The starting design was a 67-residue minibinder that laid one of its strands alongside a strand of archaeal prefoldin subunit beta and rested several side chains against the neighboring target helices.

Target sequence: MAHMEKDTEDKLSQLQLVEQNLQSFLLQKQNLQMQLMEVESALTEIDKTENAYRIIGSLMVAARKDELKKELKSKQEMLNMRINSVEKQEDKLREKASKMQSEVLEQMKGK

Starting binder: GSPILARRTARVPYSEAFATLERWMRELGLDEPDAPFGDAYMLLSPDPESPDGLIVRVTLFAFRRLR

This is the structural model for those sequences.
Amino acid sequence: MAHMEKDTEDKLSQLQLVEQNLQSFLLQKQNLQMQLMEVESALTEIDKTENAYRIIGSLMVAARKDELKKELKSKQEMLNMRINSVEKQEDKLREKASKMQSEVLEQMKGK
Amino acid sequence: GSPILARRTARVPYSEAFATLERWMRELGLDEPDAPFGDAYMLLSPDPESPDGLIVRVTLFAFRRLR
Repeated sequence: MAHMEKDTEDKLSQLQLVEQNLQSFLLQKQNLQMQLMEVESALTEIDKTENAYRIIGSLMVAARKDELKKELKSKQEMLNMRINSVEKQEDKLREKASKMQSEVLEQMKGK
Repeated sequence: GSPILARRTARVPYSEAFATLERWMRELGLDEPDAPFGDAYMLLSPDPESPDGLIVRVTLFAFRRLR
């Protein structure tokens, strides 16, 4: 009884850490998705823009629209890659959590 | 911490467009060497509700570095 409860308590503690990591990945993914939406909005707005500027030091400097679009498309690609990476990490961790949860339930039922 | 994205937009008289963007730049600290935003873009666009161009739309996007 006592040794099985300690082993079960250790697995429950590990499962809690896994669940905390899953929540962290979810928040990170939501943040990246918000950034992706805003990058897409900026790309749409640039198509309507007559004048665009960048900040260099303390100055607003005229910028080429095609260069700004290229930079924003690069950011879009990086955000998509980061989202895909987070999703793969979520999948692995959900599989780990599912296995650990099943093990804990079997240990509790065997009582 | 700083927000991951800062966005400002407004409809202003054309004569005030540049000053508005400069004010936003200073308010967000984008002109500081240690600014938390790595990329910032300032856009001046026609306003659909003001086809004569007397009122324009100004937009600022600032993105925090992801690294």

In the binder's second strand, M42 and L44 made backbone hydrogen bonds with target Y53, E50 and N51. On one side of this pairing, the binder's first helix covered target Y53, I55 and M60. On the other, binder Y41, L43, F61 and F63 met the target helices, while R7 and D39 formed salt bridges with target E38 and K75, respectively.

All structures and binding effects described here were computed rather than measured. Each variant was made from, and compared with, the best design up to that point, called the template.

## Variant 1: L66W

The swap L66W, in the binder's C-terminal loop, was predicted to be neutral. Leucine had touched target M78 and L79, whereas tryptophan touched M78 and R82. Elsewhere, gains such as a backbone hydrogen bond from binder A40 to target I55 came with some lost packing. The larger ring seemed to trade one set of contacts for another, and L66 was retained.

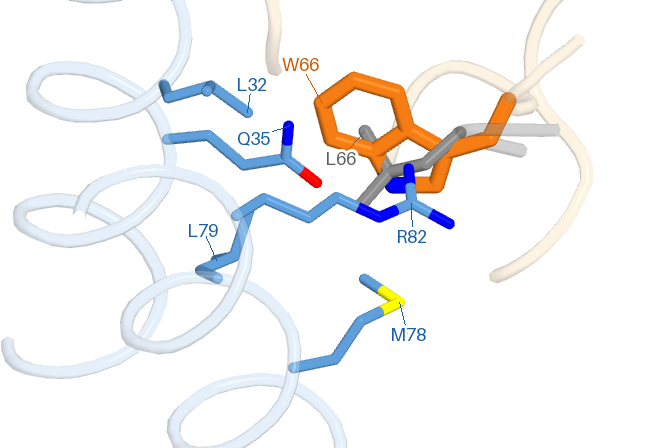
L66W near target L32, Q35, M78, L79 and R82, with the old side chain in gray, the new one in orange and target residues in blue. Only one of the repeated predictions is pictured each time, with dashes for its possible hydrogen bonds; the text goes by what most predictions agree on, which may be fewer bonds.

## Variant 2: T59K/F63I

Computed binding went down with T59K/F63I, both in the third strand. Binder T59 had only grazed target E45, but F63 had lain against E38, V39, L72 and K75. The variant could not be placed reliably on the target. Isoleucine may have been too short to replace the ring, although the effects of the two swaps could not be separated. Neither was kept.

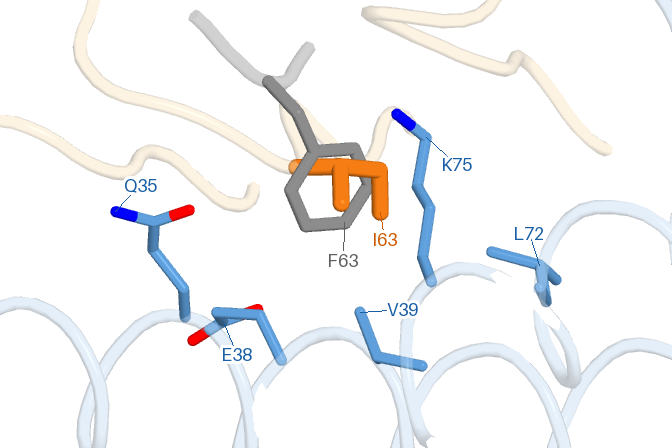
F63I with target Q35, E38, V39, L72 and K75.

## Variant 3: L43F

L43F, in the second strand, ranked higher and became the template. Phenylalanine preserved the leucine's contacts with target E45, I46, T49 and A52 and also reached target A42. Next to it, binder L44 gained a backbone hydrogen bond to target T49. The broader ring probably filled the space between the target's helix and strand more completely.

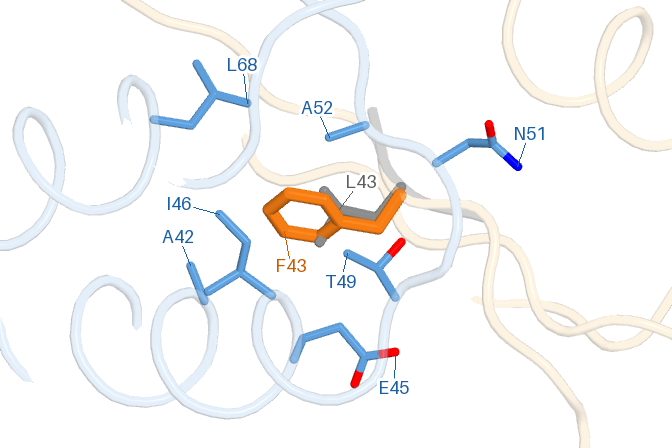
L43F among target A42, E45, I46, T49, N51, A52 and L68.

## Variant 4: F63A

The calculation strongly disfavored F63A, and the swap was dropped. In the template, the ring spanned target E38 and V39 on one helix and K75 on another. With alanine, no dependable bound arrangement emerged. A lone methyl group presumably could not cover the valine and the nonpolar stems of the two charged residues.

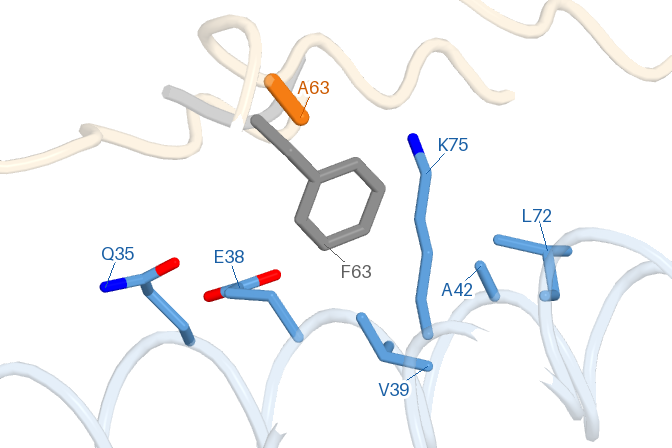
F63A facing target Q35, E38, V39, A42, L72 and K75.

## Variant 5: F63W

F63W ranked lower than the template, so phenylalanine stayed. Tryptophan kept the contacts with target E38, V39 and K75 and added Q35, A42 and L72. However, binder F43 lost its contact with target A42, and binder E22 parted from target M60. Fitting the larger ring into this template may have disturbed packing elsewhere, so that touching more residues brought no net benefit.

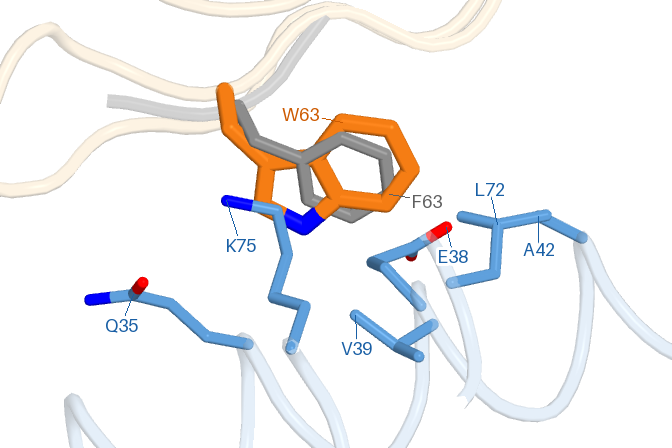
F63W beside target Q35, E38, V39, A42, L72 and K75.

## Variant 6: D31S

The loop swap D31S was predicted to be deleterious and was not carried forward. Both aspartate and serine lay against target S58. Farther away, binder S45 gained a hydrogen bond to target T49, while F43 lost its contact with target A42 and L66 lost a backbone hydrogen bond to target R82. The local contacts did not explain the preference for aspartate.

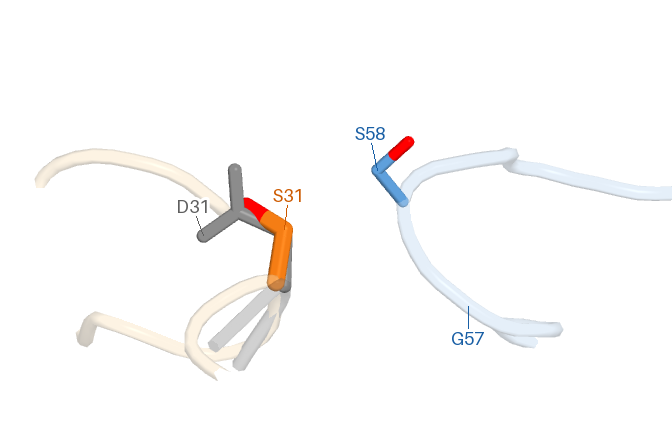
D31S next to target G57 and S58.

## Variant 7: D39I

With D39I, in the second strand, computed binding went down sharply. The aspartate had rested against target K75 and formed a salt bridge with it, despite lying near the like-charged target E71. The isoleucine variant had no trustworthy placement. Pairing with the lysine probably outweighed any repulsion from the glutamate, and a nonpolar side chain could not supply that pairing. D39 remained.

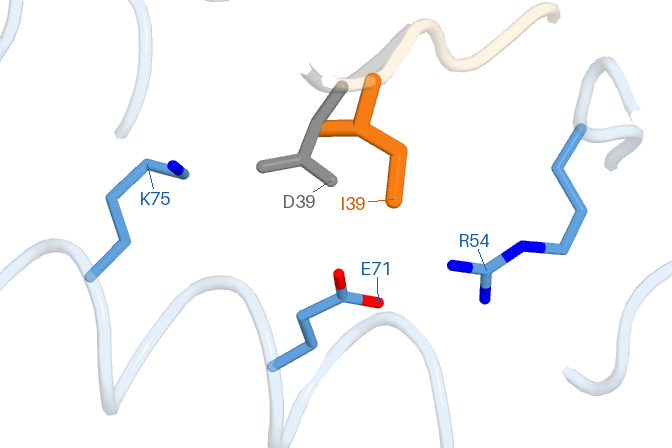
D39I with target R54, E71 and K75.

## Variant 8: F63G

F63G ranked far worse and was set aside. Where phenylalanine had covered target E38, V39 and K75, glycine made no persistent contact. Binder L66 also lost its hold on target M78 and R82, and binder E22 left target M60. As with alanine, removing the ring appeared to remove an anchor, and the flexibility of glycine may also have loosened the strand.

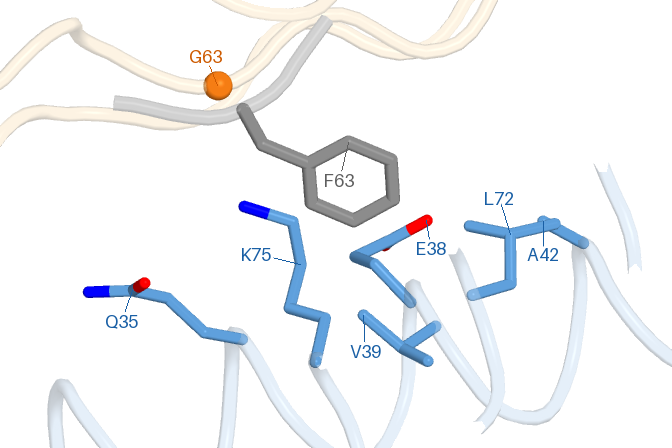
F63G opposite target Q35, E38, V39, A42, L72 and K75.

## Variant 9: L5T

The calculation favored L5T, in the first strand, and it joined L43F in the template. Leucine had touched target M34, Q35 and E38, while threonine touched only the last two. A backbone hydrogen bond to target R82 shifted from binder L66 to R67. Threonine suits strands and may have better matched its polar neighbors, but the contacts alone gave no clear reason for the gain.

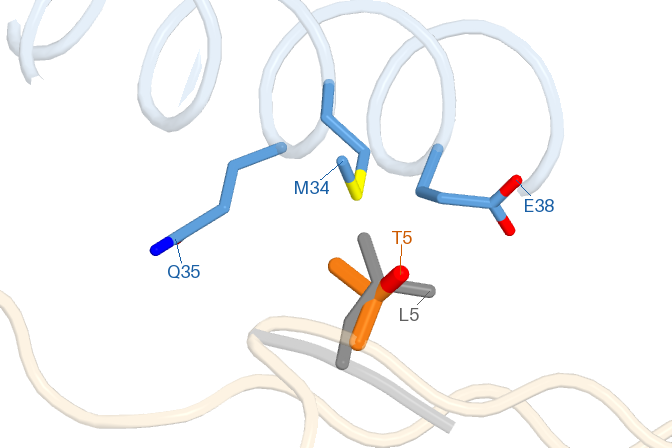
L5T alongside target M34, Q35 and E38.

## Variant 10: T5Y/R7E

The first-strand pair T5Y/R7E ranked lower, leaving the template unchanged. Tyrosine lay against target M34 and E38, giving up threonine's contact with Q35. At binder position 7, a salt bridge to target E38 gave way to two negative charges close together. That repulsion was a plausible cause, even though binder R57 gained a salt bridge with target E45, but neither swap was tested alone.

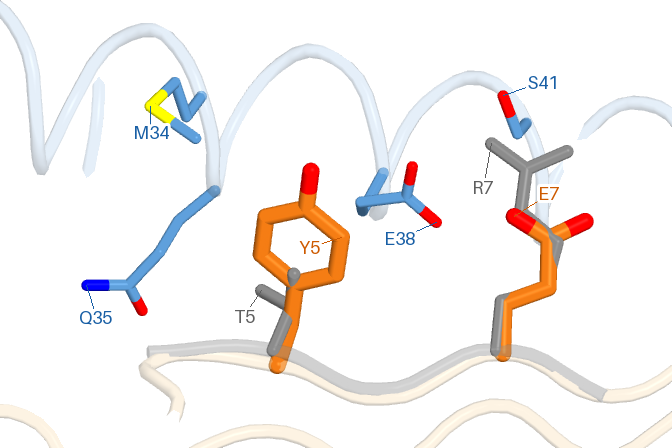
T5Y/R7E with target M34, Q35, E38 and S41.

## Variant 11: M42A/F63W

Computed binding went up with M42A/F63W, and both swaps entered the template. At binder position 42, alanine kept the backbone pairing and packing with target Y53 but gave up methionine's contacts with R54, I55 and M60. Binder A40 now touched target I55 and formed a backbone hydrogen bond with it, extending the strand pairing. W63 added target Q35, A42 and L72 to the contacts of phenylalanine and hydrogen-bonded to the Q35 backbone.

F63W alone had been disfavored in variant 5, so its effect appeared to depend on context. Trimming the methionine may have let the strands settle in a way that accommodated tryptophan. However, M42A was never tested alone and the template had since acquired L5T, so neither swap could be given the credit.

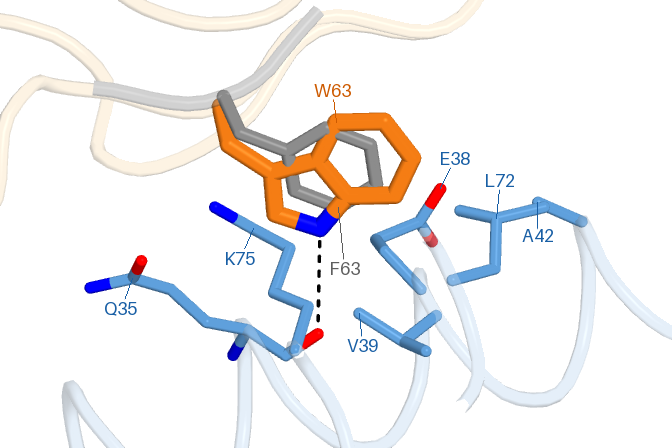
F63W amid target Q35, E38, V39, A42, L72 and K75.

## Variant 12: R67P

R67P, at the binder's C-terminus, left computed binding about the same. Arginine had made no lasting contact, whereas proline formed a backbone hydrogen bond to target R82. A bond at an exposed and probably mobile chain end may have been worth little. The template kept R67.

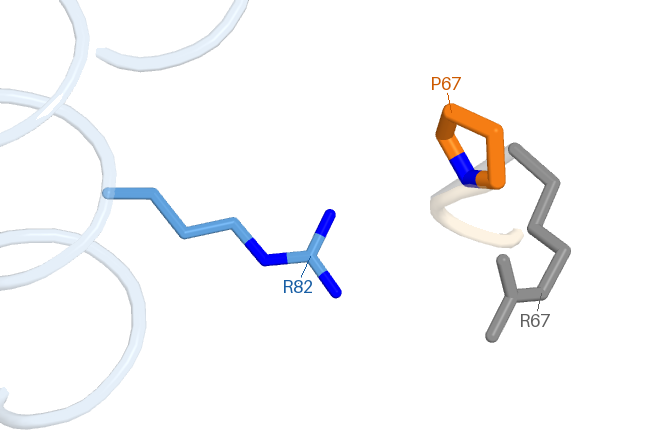
R67P beside target R82.

## Variant 13: R57K

The third-strand swap R57K was predicted to be neutral and was not adopted. Arginine had sat near the positive charge of target K48, while lysine formed a salt bridge with target E45. The new pairing looked more attractive, but both residues put a positive charge in the same region, which may have mattered more than the exact partner.

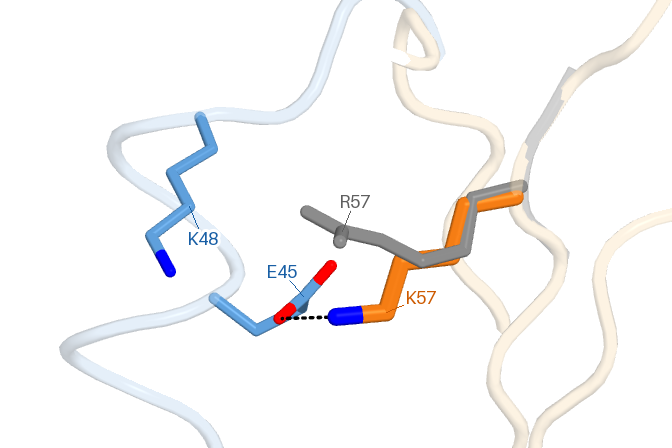
R57K near target E45 and K48.

## Variant 14: F18W/W63Y

F18W/W63Y was strongly disfavored by the calculation, and neither swap was retained. In the binder's first helix, W18 touched target Y53 and M60, as phenylalanine had. Y63 kept target E38, V39 and K75 but lost Q35, A42 and L72, and its hydrogen bond went to the backbone of E38 instead of Q35. Binder L66 also lost contact with target R82. Reduced coverage of the helices could have been responsible, as could crowding at position 18.

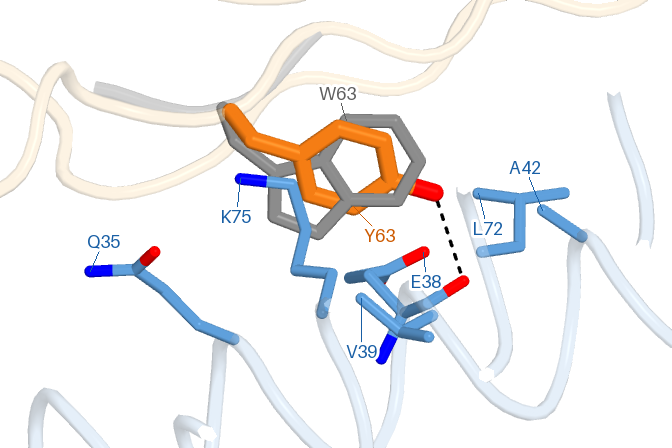
W63Y with target Q35, E38, V39, A42, L72 and K75.

## Variant 15: R57M

R57M ranked far lower, and arginine stayed. Methionine removed the like-charge approach to target K48 and lay against target E45. A few contacts formed elsewhere, but binder I4 came away from target N31, M34 and Q35. Since lysine had been tolerated, the result suggested that a positive charge at position 57 helped to seat the binder, perhaps by offsetting the charge of target E45.

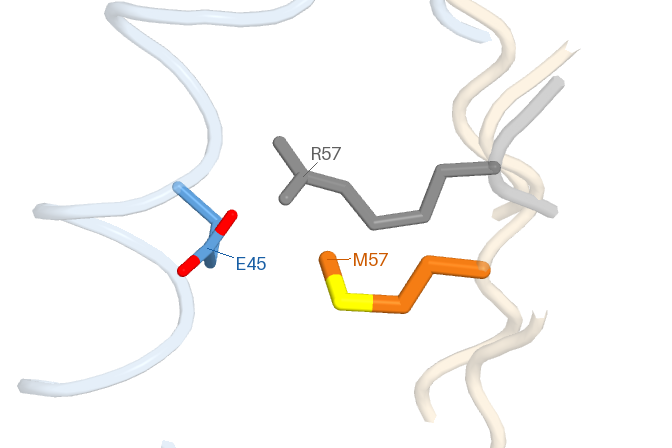
R57M near target E45, with the old binder superimposed on the new pose.

## Variant 16: L44I

L44I, in the second strand, ranked about level with the template and was not kept. Both residues made backbone hydrogen bonds with target E50 and N51. Isoleucine added a backbone bond to target T49 and touched target Y53, but packing was lost between binder A42 and target Y53 and between binder F43 and target A42. The position seemed to act mainly through its backbone, which either residue could provide.

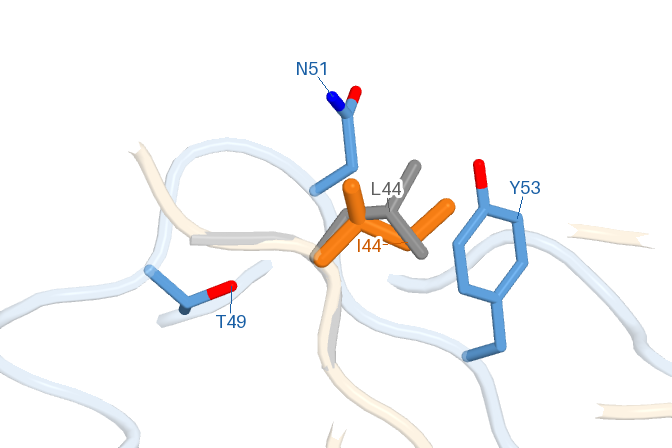
L44I alongside target T49, N51 and Y53.

## The resulting design

The best design overall was variant 11, which carried L5T/M42A/L43F/F63W and ranked far better than the start in computed binding.

Final binder: GSPITARRTARVPYSEAFATLERWMRELGLDEPDAPFGDAYAFLSPDPESPDGLIVRVTLFAWRRLR

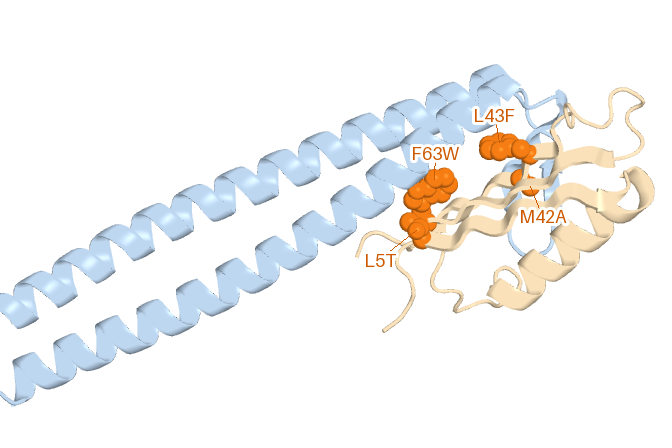
The whole final complex, with the target in pale blue, the binder in pale orange and side chains that differ from the start as orange spheres.

The predictions favored a binder that paired its backbone at positions 40, 42 and 44 with the target strand from E50 to I55 and set aromatic side chains against the adjacent helices. Phenylalanine was preferred to leucine at binder position 43. Position 63 called for a large ring, either phenylalanine or, in a design with alanine at 42 and threonine at 5, tryptophan. Across the paired strands, nonpolar binder residues F18, L21 and M25 covered the patch around target M60.

Around this core, the calculations favored threonine at binder position 5, aspartate at 31, aspartate at 39 opposite target K75, and arginine or lysine at 57, with R7 retained opposite target E38. They argued against small residues at 63, nonpolar replacements for the charges at 39 and 57, and the pairs T59K/F63I, T5Y/R7E and F18W/W63Y. The swaps tried at 44, 66 and 67 made little predicted difference.